# Nanobody design against a mycobacterial DUF3060 protein

The site on this Mycobacterium DUF3060 domain-containing protein posed a problem of mixed chemistry. Its strands and loops placed aromatic rings close to charged and polar groups, so a binder had to cover hydrophobic surface without leaving buried charges unpaired.

Target sequence: MKLDGDNNTYTITGHCRRLEVFGSANRVTVDSADTISVFGDDNALIYHSGSPTINKTGNNNAVSQRSNAR

Starting nanobody (VHH): QVQLVESGGGSVQAGGSLRLSCAASGTVSLISHMGWFRQAPGKEREGVAALNVKTGKTYYADSVKGRFTVSLDNAKNTVYLQMNSLKPEDTALYYCAALARIPGTTSSTDHDMYWGQGTQVTVSA

Predicted complex (target, then binder):
Amino acid sequence: MKLDGDNNTYTITGHCRRLEVFGSANRVTVDSADTISVFGDDNALIYHSGSPTINKTGNNNAVSQRSNAR
Amino acid sequence: QVQLVESGGGSVQAGGSLRLSCAASGTVSLISHMGWFRQAPGKEREGVAALNVKTGKTYYADSVKGRFTVSLDNAKNTVYLQMNSLKPEDTALYYCAALARIPGTTSSTDHDMYWGQGTQVTVSA
């Protein structure tokens, strides 16, 4: 899954082998991934489960786990 | 349909400099980003530097900020990585990459990543 844009909100359901986000100020939610890579600034990414490899290129990028709401 | 050809890898002593080049051909008008990744022995592949080809904005991994500079020569469709103050930790196989839109599409999800063959950089203590 490759995303290219700025100031977007992406919601990805299911498992993504490689999630790659290019751009700035994006908010991304994914259920699970093997690899999460971010290229840009001020992105916030949430994954619900798993232990992805996380790669950040740029400034102020946050990638964190949050359980699904009940 | 993007082809990437890398050059400039080699061996250098710590504190030295190298410049990598990556020439793009094919559907280059569809490229939105170009950049560099690396994979060191026993480590996962990581992003090093990237450039938005439309805005010229550059992004760097924390481990290379202030030492590496990515740049683009639009006339030659060539991206460069200037690596200064090299450290043994920079030893890795370096890959050029390009993100390009799939022809005939406009969605932010309709992109493919293209990779070069990789070029080895070795930094001796």
């Amino acid at each position: 899954m490759k995303l290219d844009g700025d100031n977007n909100t992406y919601t990805i359901t299911g498992h993504c082998r490689r999630l790659e986000v290019f751009g700035s100020a994006n908010r991304v939610t994914v259920d699970s991934a093997d690899t999460i890579s971010v290229f840009g600034d001020d992105n916030a990414l949430i994954y619900h489960s798993g232990s992805p490899t996380i790669n950040k290129t740029g400034n102020n990028n946050a990638v964190s786990q949050r359980s699904n709401a009940r | 349909q993007v082809q990437l050809v890398e050059s400039g890898g080699g061996s250098v002593q710590a504190g030295g400099s190298l410049r990598l080049s990556c020439a793009a051909s094919g559907t280059v008008s569809l490229i939105s980003h170009m950049g560099w990744f690396r994979q060191a022995p026993g480590k996962e592949r990581e992003g090093v530097a990237a450039l938005n080809v439309k805005t010229g904005k550059t992004y760097y991994a924390d481990s290379v900020k202030g030492r590496f500079t990515v740049s683009l020569d639009n006339a030659k469709n060539t991206v460069y990585l200037q690596m200064n103050s090299l450290k043994p930790e920079d030893t890795a196989l370096y890959y050029c990459a390009a993100l390009a839109r799939i022809p005939g599409t406009t969605s932010s999800t309709d992109h493919d990543m293209y990779w070069g063959q990789g070029t080895q950089v070795t930094v001796s203590a």

All structures and binding outcomes here were predicted, not measured. Residues are numbered sequentially along each chain, not by an antibody scheme. Every change was made in the binder, and each mutant was compared with the parent, meaning the best design up to that point.

## 1. p.His111Tyr

Tyrosine replaced His111 in CDR3, which lay against target Asp4 and hydrogen-bonded to it. Predicted binding was essentially unchanged, and the parent stayed.

Tyr111 still touched Asp4 but lacked the hydrogen bond, while binder Ser108 gained one to target Tyr10. The two differences may have offset each other.

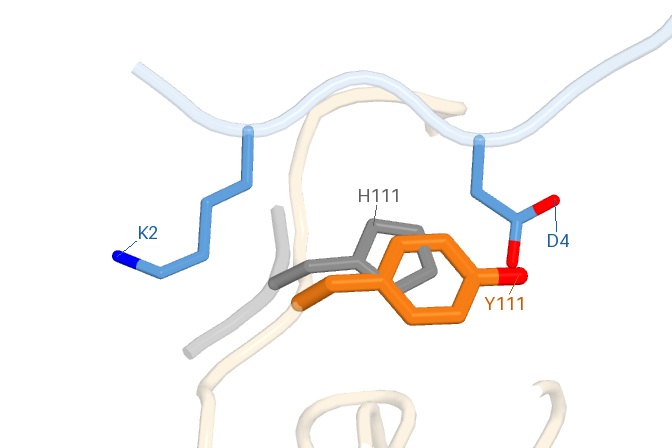
The p.His111Tyr change beside target Lys2 and Asp4, with the old side chain gray, the new one orange and target residues blue. Dashes in these pictures mark polar contacts in a single prediction; the text goes by what most predictions agree on, which may be fewer bonds.

## 2. p.Ala50Met

Ala50 in CDR2, which only grazed target Phe39 and Thr57, became methionine. This was predicted to improve binding, and the mutant became the parent.

Met50 rested on target Phe22 and Phe39. Its long, flexible, nonpolar side chain probably covered ring surface that alanine could not reach.

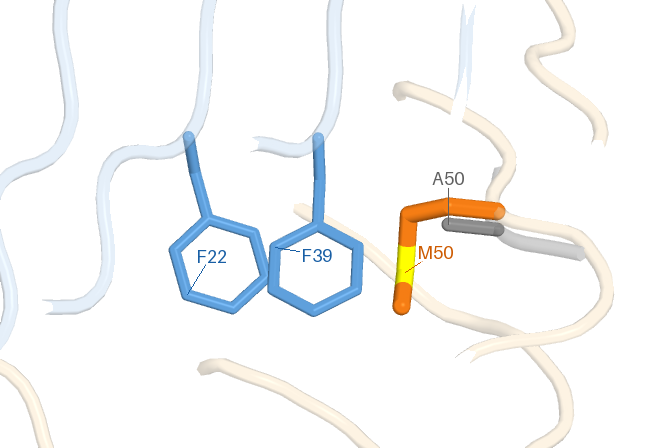
The p.Ala50Met change beside target Phe22 and Phe39.

## 3. p.Tyr59Asn

Asparagine replaced CDR2 Tyr59, which spread across target Phe39, Gly40, Asp41, Thr57 and Gly58. The change was predicted to impair binding and was dropped.

Asn59 kept contact with Gly40, Thr57 and Gly58 and hydrogen-bonded to Asp41, but lost Phe39. Binder Lys57 gained a hydrogen bond to target Ser24 and a salt bridge to Asp41. These polar gains apparently could not replace the broad packing of tyrosine.

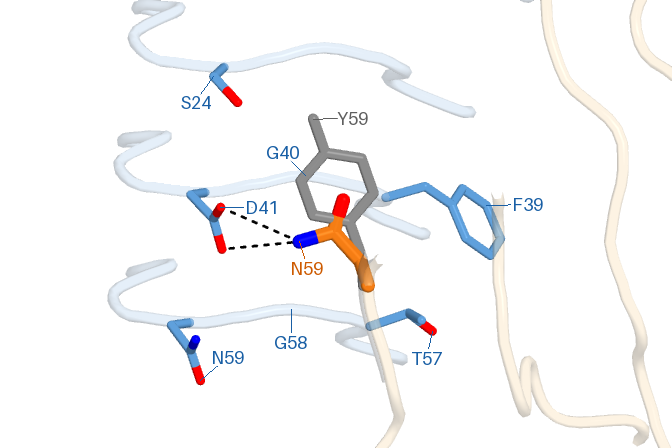
The p.Tyr59Asn change among target Phe39, Gly40, Asp41, Thr57 and Gly58.

## 4. p.Ser32Arg

Ser32 in CDR1, a hydrogen-bond partner of target Asp4, became arginine. Binding was predicted to stay about the same, so serine was retained.

Arg32 lay against Asp4 and formed a salt bridge with it, and binder His33 gained a hydrogen bond to the same residue. The cost of desolvating and ordering a long charged side chain may have cancelled these gains.

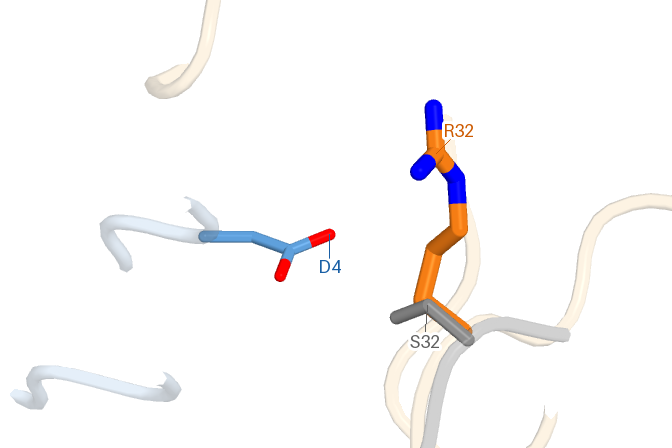
The p.Ser32Arg change next to target Asp4.

## 5. p.Leu99Glu

Glutamate replaced CDR3 Leu99, which sat against target Lys2, Asp4 and Phe22. It was predicted to impair binding severely and was not kept.

Glu99 still touched Phe22 but came close to the like charge of target Glu20. The binder shifted, and its losses included the Ser32 bond to target Asp4 and the Met50 contact with target Phe22. Repulsion and lost hydrophobic packing probably both contributed.

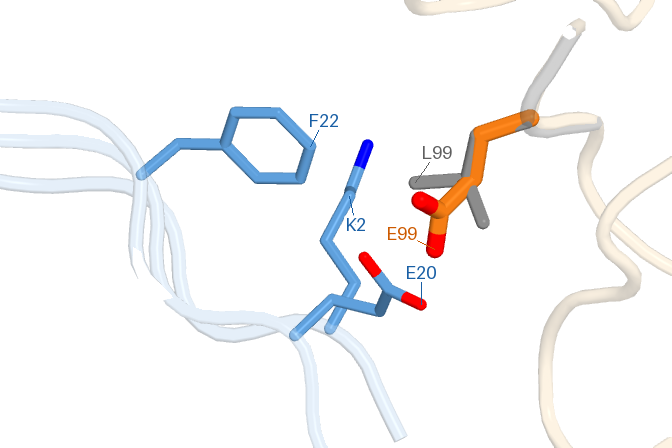
The p.Leu99Glu change near target Lys2, Glu20 and Phe22, with the old binder overlaid on the new pose.

## 6. p.Ser32Asp

Aspartate took the place of Ser32, which hydrogen-bonded to target Asp4. Predicted binding was greatly impaired, and the parent stood.

The hydrogen bond disappeared, leaving Asp32 close to Asp4. Since both serine and arginine were tolerated here, repulsion between the carboxylates was a likelier cause than size.

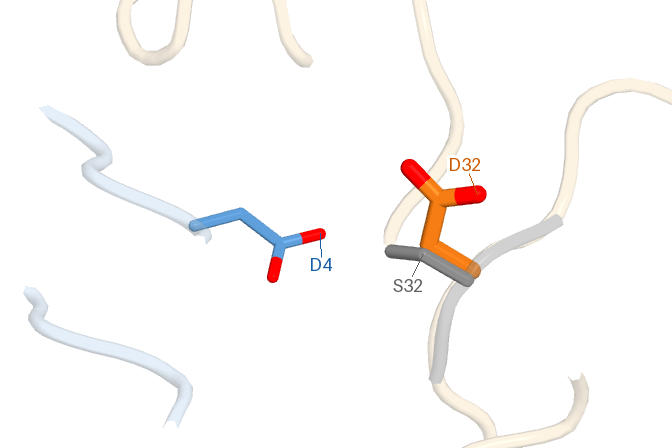
The p.Ser32Asp change next to target Asp4.

## 7. p.Met50Tyr

Met50, in contact with target Phe22 and Phe39, became tyrosine. The change was predicted to impair binding sharply, so methionine remained.

The mutant could not be placed reliably on the target, leaving no contacts to interpret. Possibly a rigid ring did not fit the space that flexible methionine filled.

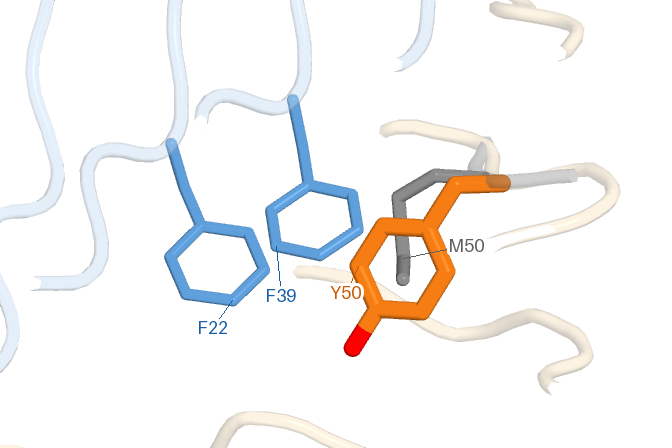
The p.Met50Tyr change with target Phe22 and Phe39.

## 8. p.Tyr59His

Histidine replaced Tyr59, which covered target Phe39, Gly40, Asp41, Thr57 and Gly58. A large impairment of binding was predicted, and tyrosine was kept.

His59 touched Gly40 and Thr57 and hydrogen-bonded to Asp41, but reached neither Phe39 nor Gly58. It covered less of the patch than asparagine had, which suggested that coverage mattered more than aromatic character alone.

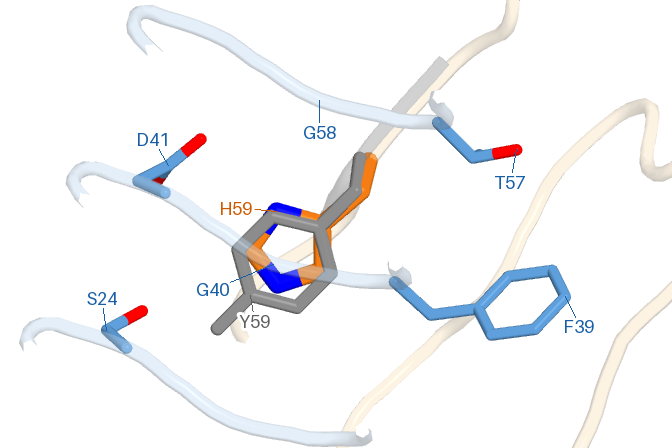
The p.Tyr59His change among target Phe39, Gly40, Asp41, Thr57 and Gly58.

## 9. p.His33Tyr

His33 in CDR1, which leaned on target Phe22, became tyrosine. The change was predicted to improve binding and was carried forward with Met50.

Tyr33 kept the Phe22 contact, added one with target Asp4 and hydrogen-bonded to the backbone of target Gly23. The longer side chain probably helped by reaching a polar partner without giving up aromatic packing.

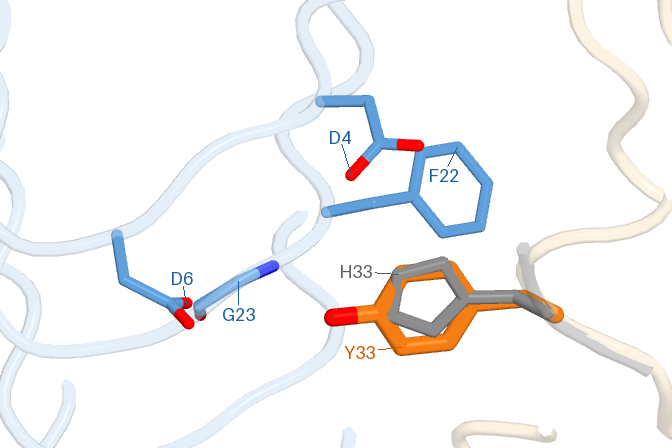
The p.His33Tyr change beside target Asp4, Asp6, Phe22 and Gly23.

## 10. p.His111Tyr

His111, which touched and hydrogen-bonded to target Asp4, was again changed to tyrosine, now in the parent carrying Tyr33 and Met50. It was predicted to impair binding and was discarded.

Tyr111 kept both interactions with Asp4, so the contacts did not explain the loss. The same change had been neutral in the starting design, suggesting that its effect depended on the surrounding residues.

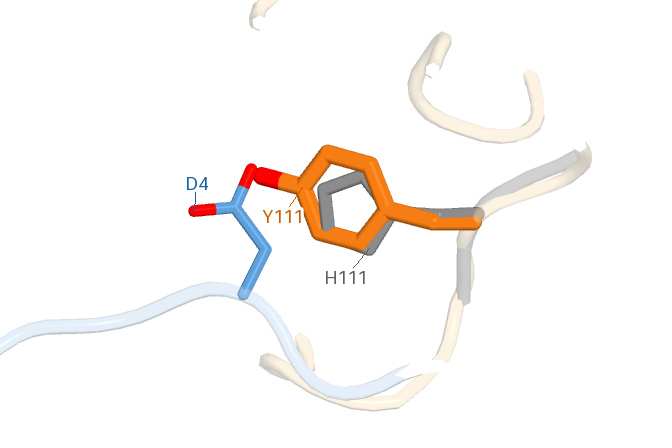
The p.His111Tyr change next to target Asp4.

## 11. p.Met113Trp

Tryptophan replaced CDR3 Met113, which rested on target Lys2 and Phe22. Binding was predicted to be strongly impaired, and the parent was retained.

Trp113 kept those partners, reached target Phe39 and Glu20, and hydrogen-bonded to Glu20. However, binder Met50, Leu99 and Thr109 lost contact with target Phe22, Asp4 and Leu3, respectively. The bulky indole seemed to gain its contacts at the expense of the wider fit.

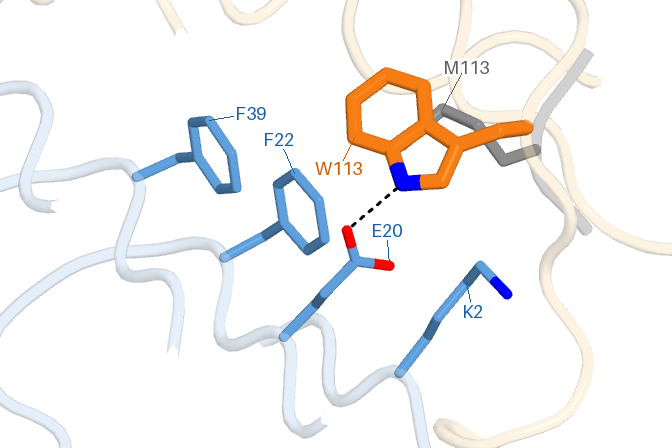
The p.Met113Trp change among target Lys2, Glu20, Phe22 and Phe39.

## 12. p.Ser108Tyr

Ser108 in CDR3, which touched target Tyr10 and shared a backbone-to-backbone hydrogen bond with target Asp4, became tyrosine. This made little difference to predicted binding and was not adopted.

Tyr108 preserved both interactions and reached target Leu3, while binder Thr109 lost its own contact with Leu3. The ring may simply have traded one contact for another.

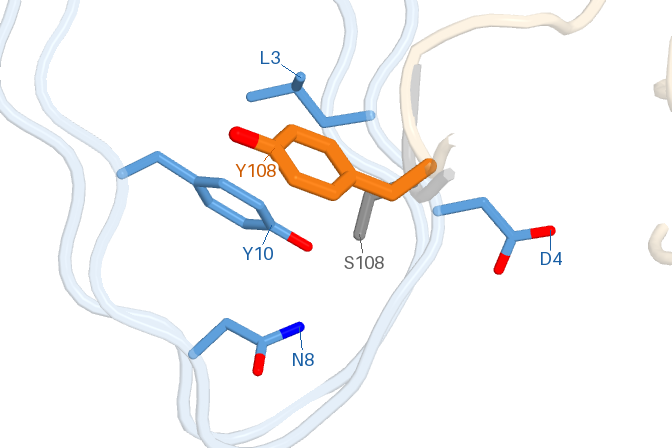
The p.Ser108Tyr change beside target Leu3, Asp4, Asn8 and Tyr10.

## 13. p.Tyr33Gly

Glycine replaced Tyr33, which lay against target Asp4 and Phe22 and bonded to the Gly23 backbone. This was predicted to impair binding severely, so tyrosine stayed.

Gly33 scarcely reached Phe22, and the binder moved. Its Ser32 lost the bond to target Asp4, and its Tyr59 came off target Asp41 and Thr57. Although other contacts formed, the shift suggested that the ring helped orient the whole binder.

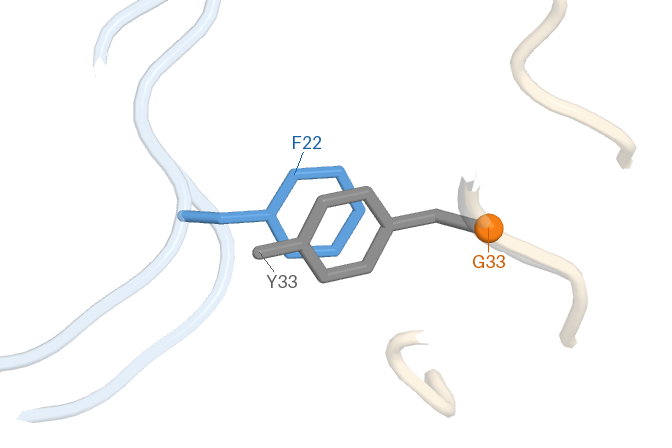
The p.Tyr33Gly change near target Phe22, with the old binder overlaid on the new pose.

## 14. p.Ser108Asp

Aspartate replaced Ser108, which contacted target Tyr10 and paired with the backbone of target Asp4. Binding was predicted to improve, making this mutant the parent.

Asp108 kept those interactions, added packing against Asp4, and hydrogen-bonded to target Asn8 and Tyr10. Amide and hydroxyl groups can both donate hydrogen bonds to a carboxylate, which probably explained why an acid suited this position despite the nearby Asp4.

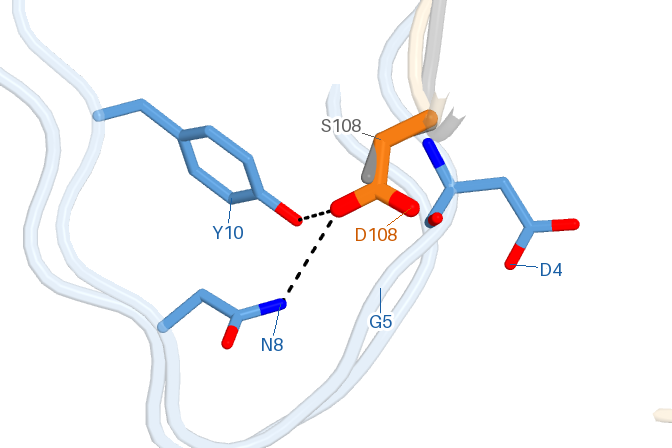
The p.Ser108Asp change beside target Asp4, Gly5, Asn8 and Tyr10.

## 15. p.Leu99Gly

Leu99, seated against target Lys2, Asp4 and Phe22, became glycine. The change was predicted to impair binding greatly and was dropped.

No dependable bound arrangement emerged. Removing the side chain may have left a cavity and loosened CDR3. Together with the glutamate result, this pointed to a need for nonpolar bulk here.

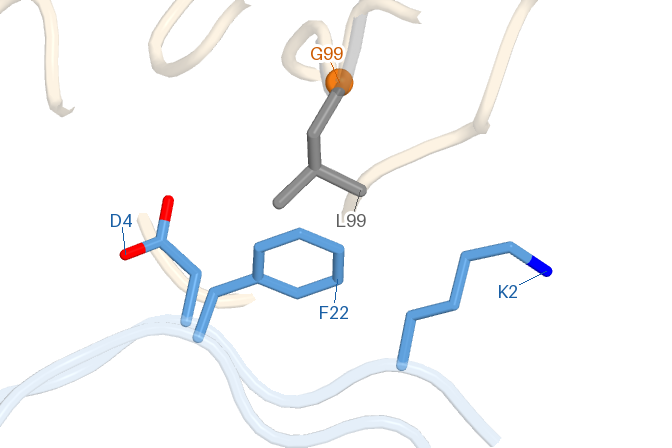
The p.Leu99Gly change near target Lys2, Asp4 and Phe22, with the mutant overlaid on the parent's pose.

## 16. p.Asp108Gly

Glycine replaced Asp108, which hydrogen-bonded to target Asn8, Tyr10 and the Asp4 backbone. Predicted binding was impaired, and aspartate was kept.

Gly108 made no consistent contact with the target. Even the backbone bond shared by serine, tyrosine and aspartate was gone, perhaps because glycine made the loop more mobile.

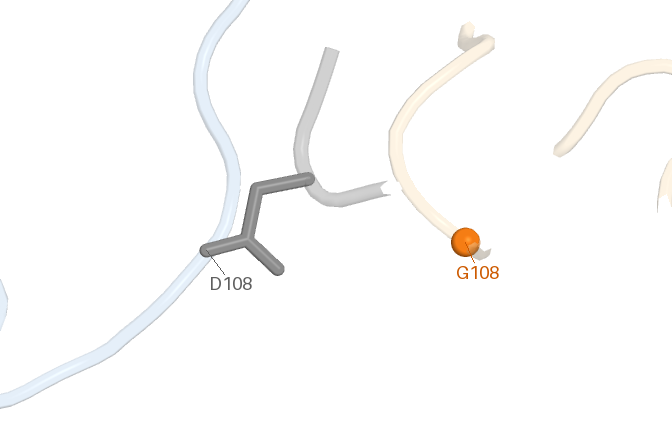
The p.Asp108Gly change, with the old binder overlaid on the new pose and no target residue near enough to draw.

## The resulting design

The best design combined p.His33Tyr, p.Ala50Met and p.Ser108Asp. It was predicted to bind far better than the starting nanobody, and its interface was modelled with confidence.

Final sequence: QVQLVESGGGSVQAGGSLRLSCAASGTVSLISYMGWFRQAPGKEREGVAMLNVKTGKTYYADSVKGRFTVSLDNAKNTVYLQMNSLKPEDTALYYCAALARIPGTTSDTDHDMYWGQGTQVTVSA

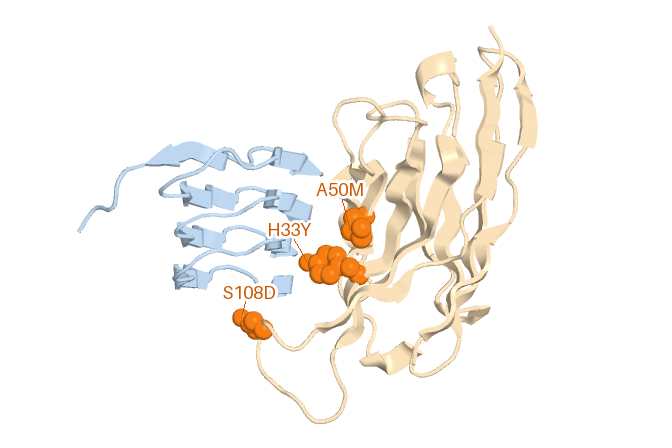
The whole final complex, with the target pale blue, the binder pale orange and the changed side chains Tyr33, Met50 and Asp108 as orange spheres.

## What the predictions favored

The predictions favored medium-sized nonpolar side chains around target Phe22, supplied by binder Met50, Leu99 and Met113, with Met50 and framework Phe37 also covering target Phe39. Tyrosine was preferred at binder position 33, where it joined packing to a bond with the target backbone, and at position 59, where it finally covered target Gly40, Asp41, Thr57 and Gly58.

Around target Asp4, the predictions favored hydrogen-bond partners: serine (or equally arginine) at binder position 32, histidine at 111, and aspartate at 108, which paired with the Asp4 backbone while reaching target Asn8 and Tyr10. Binder Lys57, Tyr60, Lys65 and Thr109 also made contacts but were never varied.

The changes to avoid, by these predictions, were acids at binder positions 32 and 99, large rings at 50 and 113, tyrosine at 111, smaller polar residues at 59, and glycine at 33, 99 or 108. New contacts tended to help predicted binding only when the existing packing survived.